A methionine on a helix of the target, a DUF2622 domain-containing protein from Enterobacterales, marked the site of this minibinder design. It was followed by a threonine, an alanine and a glycine, a run of small residues leading from the helix into a loop. All structures and binding effects described here were predicted by computation, and none was measured.

Target sequence: MKIYTVRVELNDPASGDYDDLHKKMMTAGFSKTIESSEGIVYHLPDAEYEFKSETETIRTVLDKAYQVATGIKSGSRVLVTESAGRMWKGLKKV

Starting binder, 91 residues: SRRELRYPFFLSPETGTVFSPSSAEQREAYREQYPEHYELYLKANEALRKVPPKDEKAFEAVIRKYLPFLTEEQREAFLRVVRAAVRRALQ

Structure prediction before any mutation:
Amino acid sequence: MKIYTVRVELNDPASGDYDDLHKKMMTAGFSKTIESSEGIVYHLPDAEYEFKSETETIRTVLDKAYQVATGIKSGSRVLVTESAGRMWKGLKKV
Amino acid sequence: SRRELRYPFFLSPETGTVFSPSSAEQREAYREQYPEHYELYLKANEALRKVPPKDEKAFEAVIRKYLPFLTEEQREAFLRVVRAAVRRALQ
């Protein structure tokens, strides 16, 4: 099981574009939440997503996230990291 | 309590991504976007839960029966993810 962290920065976003991004990323399989080892679910920061897969590579995850982001705004930017671990403070519980 | 598999699995027609929703919000977003496919996926996933874990042909038969709208490439991607999840659960 590989875990990817995905950050998106929309180019020149209009009002509502990040809400559109949120919905489209979720229907493409990117999660906007993160679960602690104790099973508590938290909201990820704005425009940050989690993707878990046993079969996807960092390149295929990047290409899919890029397709979603640029479909909303051309020139948008995406960074994908294969996570070795995640820790957080201050995230809101779901 | 032996449900390490995270049914249901869906495929995004836009990206070809196969995933299991991690939240009710994500599942509802899929249902709102693809309402007809959503119901077919629920039926397919219910049938997949009944397939013996090592019966690889039966997994494919279920997917062909319940998700006939998938392309060959999409079906292969769906099978790959489901089989990988089943193998992990057996370890």

Each variant was made from the best design so far, the incumbent, and compared with it. F19Q/Q26S underperformed the starting design in silico by a wide margin. Binder Phe19, on the second strand, had rested on target Thr27, Ala28 and Gly29, while binder Gln26, on the first helix, had hydrogen-bonded to the backbone of target Met26 and Phe30. The variant had no reliable binding pose, and the effects of its substitutions could not be separated.

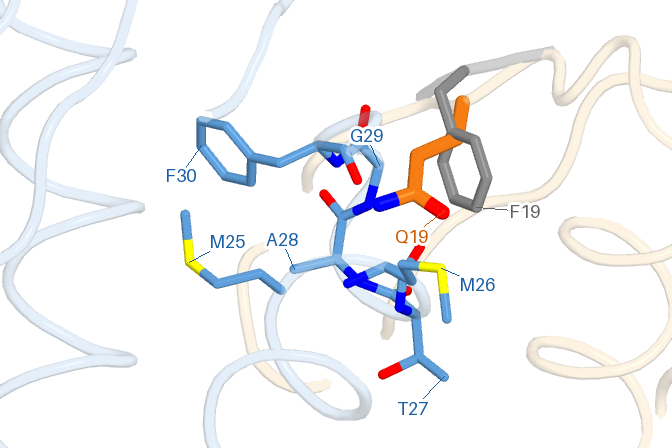
F19Q overlaid on the earlier pose, with the old side chain in gray, the new one in orange and target Met25 through Phe30 in blue. In every panel, a dashed line is a polar contact in that particular model; the text goes by what most predictions agree on, which may be fewer bonds.

F19W also underperformed badly in silico. The binder could no longer be placed with confidence, although tryptophan kept the position aromatic. The surface over target Thr27, Ala28 and Gly29 may have suited a phenyl ring but left too little room for an indole.

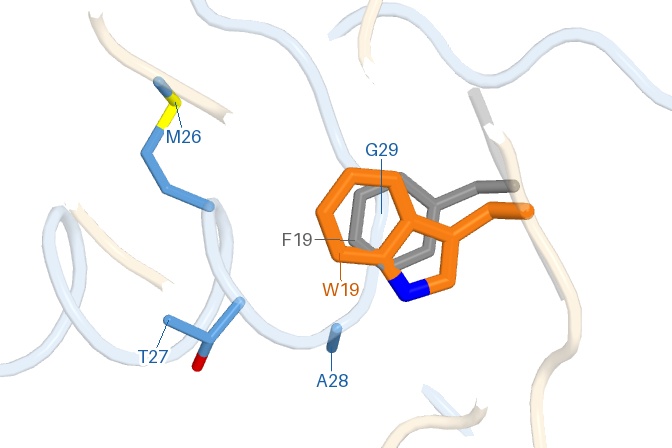
F19W beside target Met26, Thr27, Ala28 and Gly29.

With S12N/A84R, the design heavily underperformed in silico. Binder Ser12, on the first strand, had touched target Ala28, and binder Ala84, on the fourth helix, had lain against target Glu54. Both side chains grew, so crowding was possible, but there was no trustworthy pose to show which mattered.

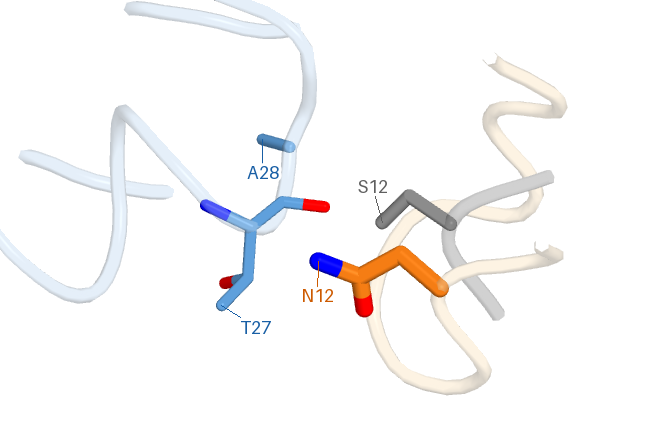
S12N next to target Thr27 and Ala28.

T15Y far outperformed the starting design in silico and became the incumbent. In this binder loop, threonine had touched target Lys64, whereas tyrosine reached Ala28, Gln67 and Val68 on the target's helices, probably covering more nonpolar surface. Elsewhere, binder Arg6 and Glu32 gained salt bridges to target Glu35 and Lys23, respectively, while hydrogen bonds to target His22, Lys64 and Gln67 were lost.

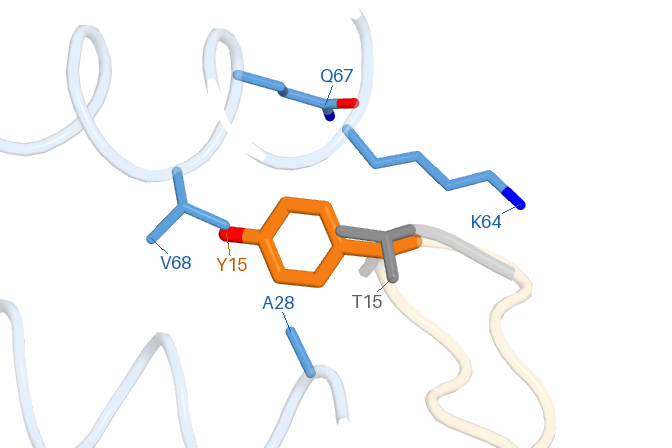
T15Y among target Ala28, Lys64, Gln67 and Val68.

Against this incumbent, E14K/S23G/R88T underperformed severely in silico. Binder loop residues Glu14 and Ser23 had only grazed target Gln67 and Thr33, but binder Arg88, on the fourth helix, had contacted target Met1 and formed a salt bridge with target Glu54. Losing that charge pair was a plausible cause, though the variant gave no dependable pose and no substitution was isolated.

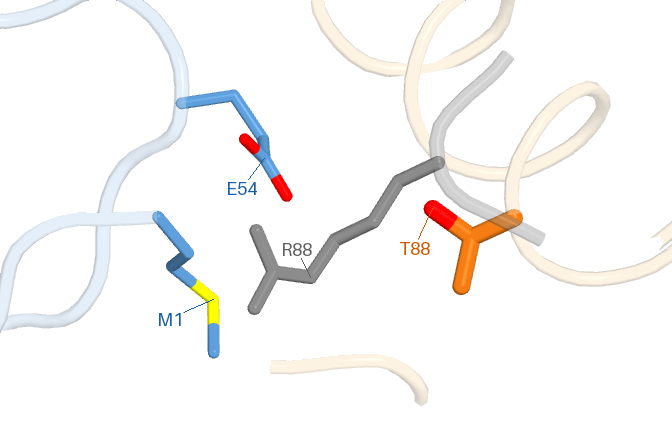
R88T overlaid on the earlier pose, near target Met1 and Glu54.

The single substitution G16N underperformed greatly in silico. Glycine and asparagine alike, on the binder's second strand, only brushed target Lys64. Neighboring binder Thr17, however, traded its hydrogen bond to the backbone of target Ala28 for one to target Lys64, and binder Val81 left target Thr55. Glycine may have allowed a backbone shape that seated the strand better.

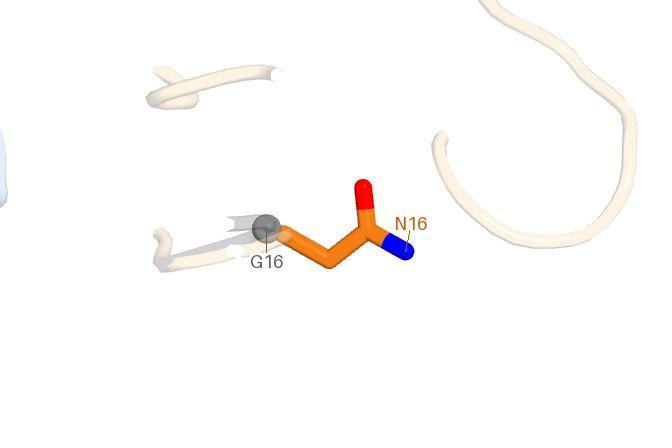
G16N on the binder, with no target residue near enough to be drawn.

Y15T/A24E underperformed the incumbent in silico by a large margin. The restored threonine returned to target Lys64 and gave up tyrosine's contacts with target Ala28, Gln67 and Val68. Binder position 24, on the first helix, made no lasting contact in either form. Given the earlier result for T15Y alone, loss of the ring was the likelier cause.

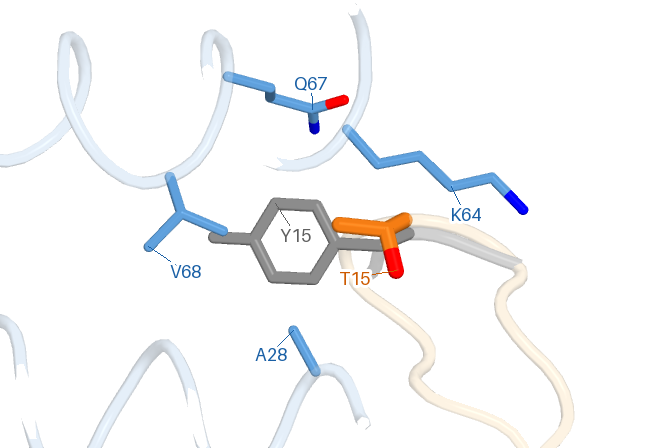
Y15T with target Ala28, Lys64, Gln67 and Val68.

Tried alone, F19Q underperformed sharply in silico. Replacing the ring over target Thr27, Ala28 and Gly29 with a flexible, polar side chain was enough to leave the pose uncertain. Together with F19W, this suggested that the patch required both the hydrophobic face and the size of phenylalanine.

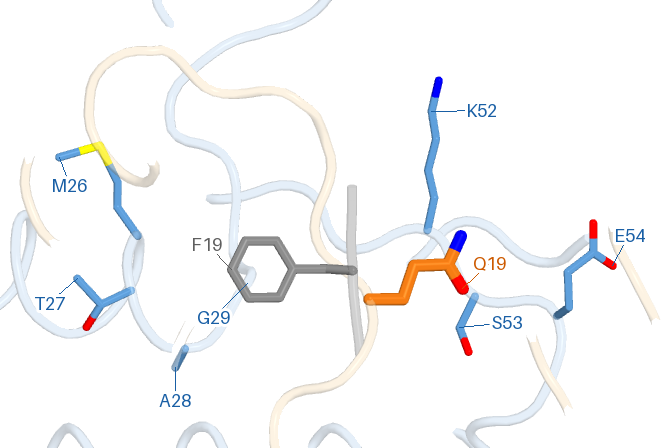
F19Q overlaid on the earlier pose, with target Met26 through Gly29 and Lys52 through Glu54.

V81F/R88F, both on the binder's fourth helix, strongly underperformed in silico. Valine had sat against target Thr55, while its replacement only skimmed target Ser53 and Thr55. Binder Phe88 still reached target Met1 and Glu54 but could not form arginine's salt bridge. Aromatic bulk seemed a poor match for this polar stretch of the target, though either substitution could have been responsible.

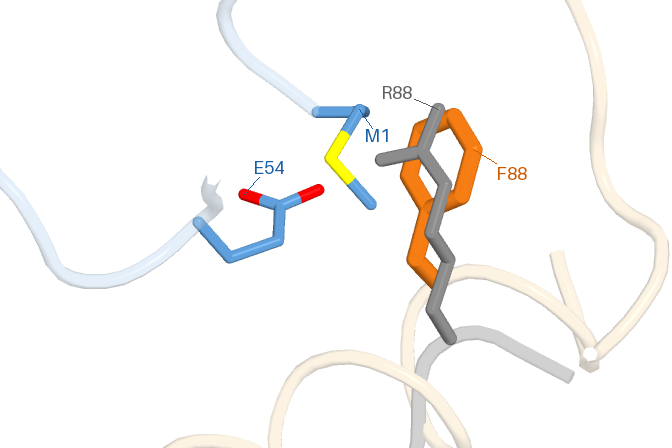
R88F beside target Met1 and Glu54.

The variant E14R/Y30K underperformed by a long way in silico. Binder Glu14 and first-helix Tyr30 had made only marginal contact with target Gln67 and Thr27, respectively. Those contacts did not explain why the variant lacked a credible pose.

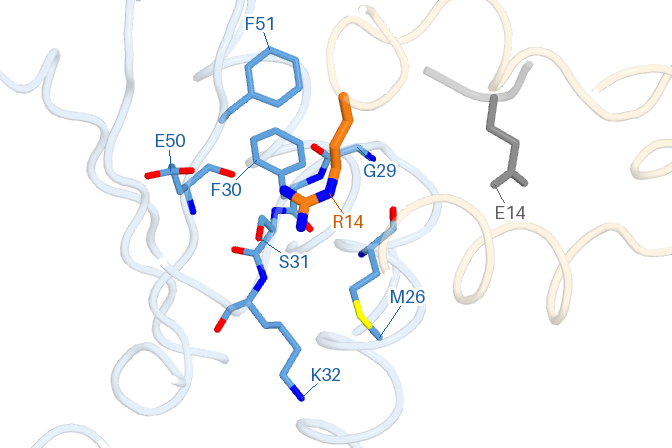
E14R overlaid on the earlier pose, with target Met26, Gly29 through Lys32, Glu50 and Phe51.

E25L/Q26N likewise underperformed heavily in silico. Both original binder residues had leaned on target Met26, with Glu25 also forming a salt bridge to target Lys32 and Gln26 bonding to the target backbone. Leucine removed the charge and asparagine shortened the amide's reach, either of which might have accounted for the unresolved pose.

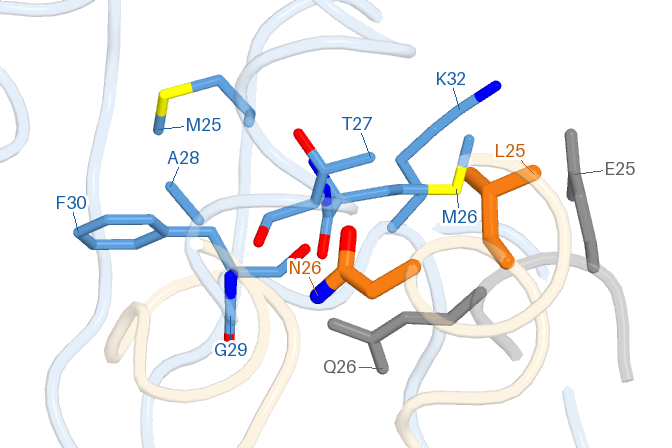
E25L/Q26N overlaid on the earlier pose, with target Met25 through Phe30 and Lys32.

On its own, Q26F underperformed drastically in silico. A phenyl ring could not replace glutamine's hydrogen bonds to the backbone of target Met26 and Phe30, and no reliable pose emerged. Backbone groups near a helix end often lack partners, which probably made an amide valuable here.

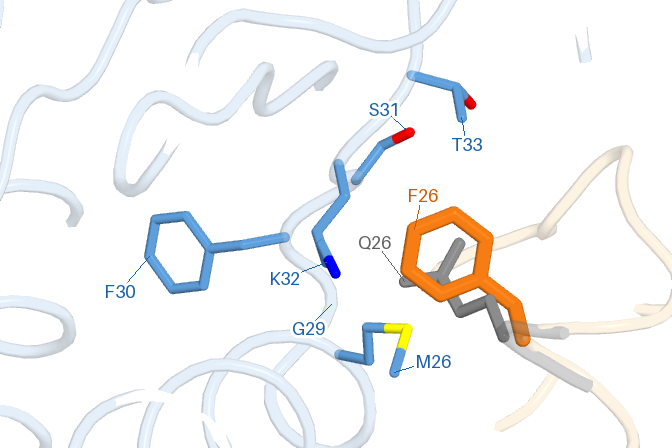
Q26F near target Met26 and Gly29 through Thr33.

Y15W/E25D/R80A roughly matched the incumbent in silico and was not carried forward. Binder Trp15 covered the same target residues as tyrosine and added a hydrogen bond from its backbone to target Lys64. Binder Asp25 lost the salt bridge to target Lys32 and scarcely reached target Met26, while binder Ala80, on the fourth helix, gave up arginine's contact with target Thr55. Either each change was tolerated, or gains and losses cancelled.

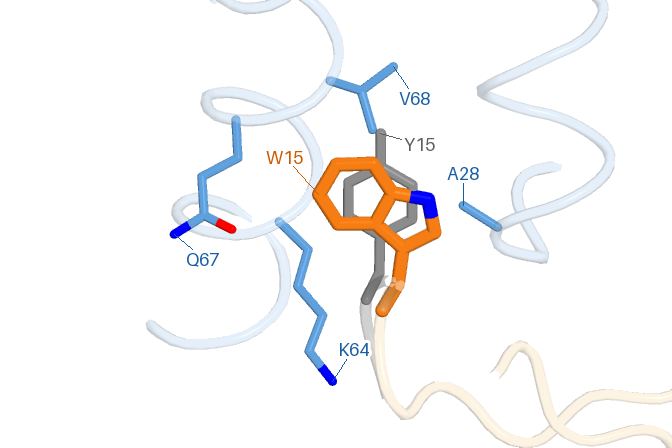
Y15W among target Ala28, Lys64, Gln67 and Val68.

S22Q/Q33A outperformed the incumbent in silico, and both substitutions were kept. Binder loop residue 22 went from hydrogen-bonding with target Ser31 to lying against it, and binder Ala33, on the first helix, retained glutamine's contact with target Thr27. These modest differences did not clearly explain the gain.

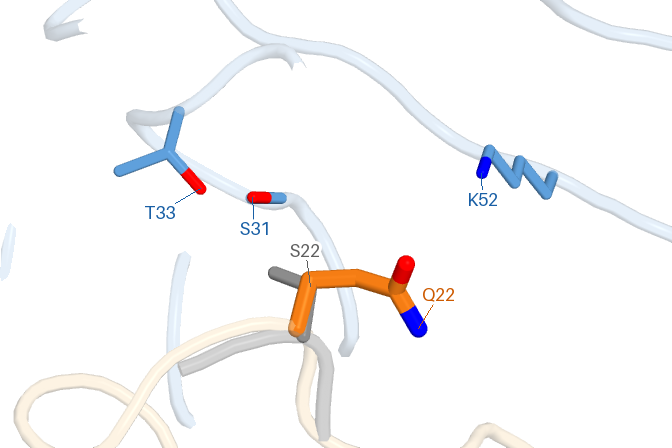
S22Q with target Ser31, Thr33 and Lys52.

When T17F/S23H/Q26T was added, the design underperformed severely in silico. Binder Thr17 had hydrogen-bonded to the backbone of target Ala28 while touching target Phe51 and Lys64, and binder Gln26 had bonded to the backbone of target Met26. Binder Ser23 had been peripheral. Disrupting those bonds was a reasonable explanation, but the pose was too uncertain to confirm it.

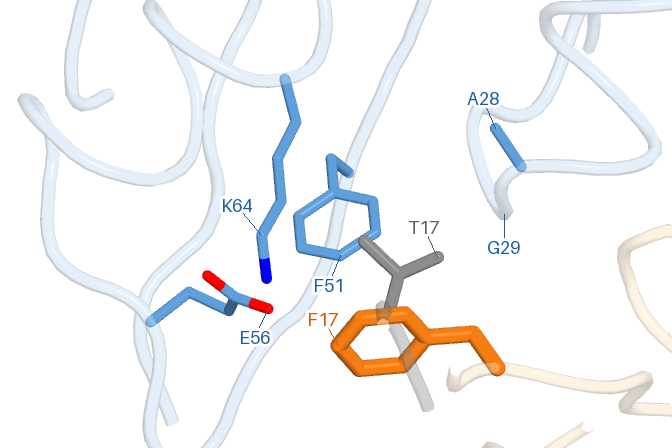
T17F overlaid on the earlier pose, with target Ala28, Gly29, Phe51, Glu56 and Lys64.

S12N/L40K/Y41L outperformed the incumbent in silico and replaced it. Binder Asn12 kept serine's contact with target Ala28 and added hydrogen bonds to the side chain and backbone of target Thr27. Binder positions 40 and 41, on the second helix, had no persistent target contact before or after. Elsewhere, binder Arg2 met target Glu35 as binder Arg6 lost its salt bridge there, binder Leu5 reached target Met1 and Lys52, and binder Tyr15 left target Ala28. The amide's bonds plausibly helped, though they were not isolated. The result also pointed to A84R as the likelier problem in S12N/A84R, albeit in a different background.

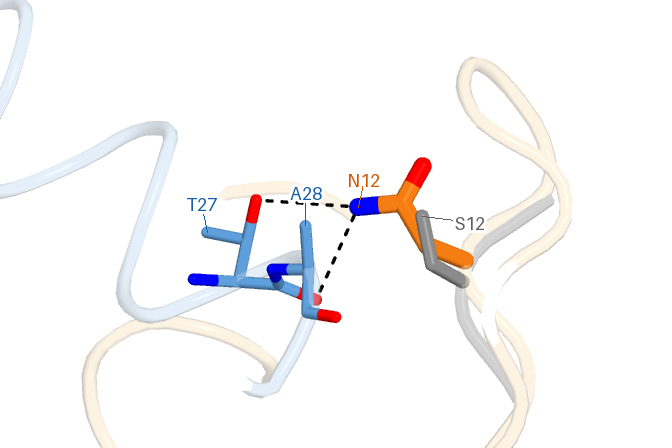
S12N beside target Thr27 and Ala28.

T17I underperformed in silico by a wide margin. Isoleucine still touched target Ala28 and Lys64, but lost the hydrogen bond to the Ala28 backbone and the contact with target Phe51. The pose shifted, and binder Arg2 and Leu5 lost their new packing. Since both side chains were beta-branched, the missing hydroxyl or the added bulk was the probable cause.

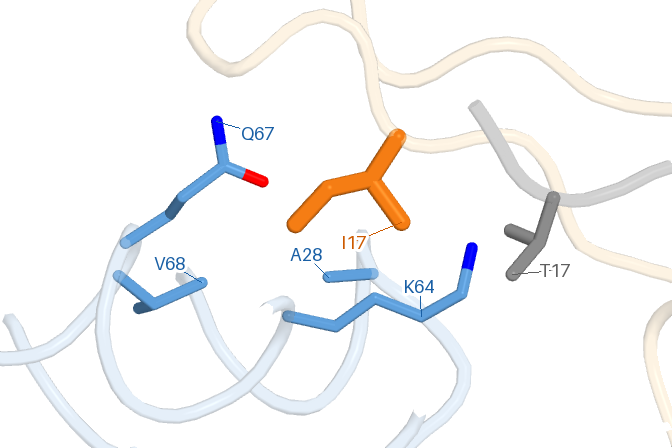
T17I with the old binder overlaid on the new pose, near target Ala28, Lys64, Gln67 and Val68.

The best design overall carried S12N/T15Y/S22Q/Q33A/L40K/Y41L. It far outperformed the starting design in silico, and its interface was predicted with confidence.

Final binder sequence: SRRELRYPFFLNPEYGTVFSPQSAEQREAYREAYPEHYEKLLKANEALRKVPPKDEKAFEAVIRKYLPFLTEEQREAFLRVVRAAVRRALQ

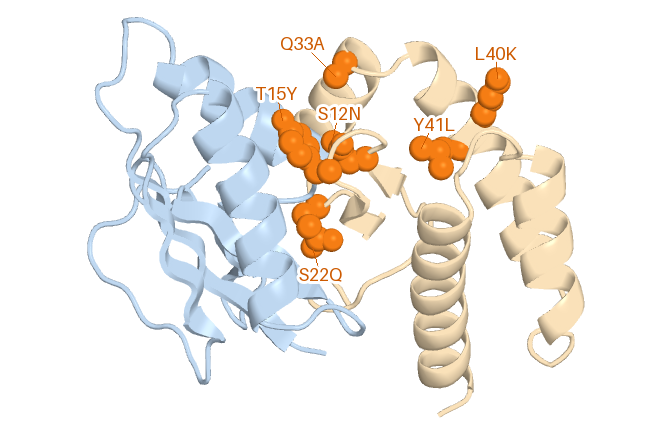
The whole final complex, with the target in pale blue, the binder in pale orange and side chains that differ from the start as orange spheres.

The predictions favored a binder that covered target Met26 through Phe30 and hydrogen-bonded to that segment's backbone. On the binder, this meant phenylalanine at 19, a small hydroxyl-bearing threonine at 17, glycine at 16 and the long amide of glutamine at 26. A large aromatic at binder position 15, facing target Gln67 and Val68, gave the clearest predicted gain as tyrosine, and tryptophan appeared acceptable. Evidence from combined substitutions more tentatively supported binder Asn12 against target Thr27, Gln22 and Ala33 on the binder, and compact binder Val81 and Ala84 with positively charged Arg88 facing target Glu54 and Thr55. The predictions disfavored a larger or polar residue at binder position 19, asparagine at 16 and hydrophobic replacements at 17 or 26, as well as variants that shortened binder Gln26 or removed the charge of binder Arg88.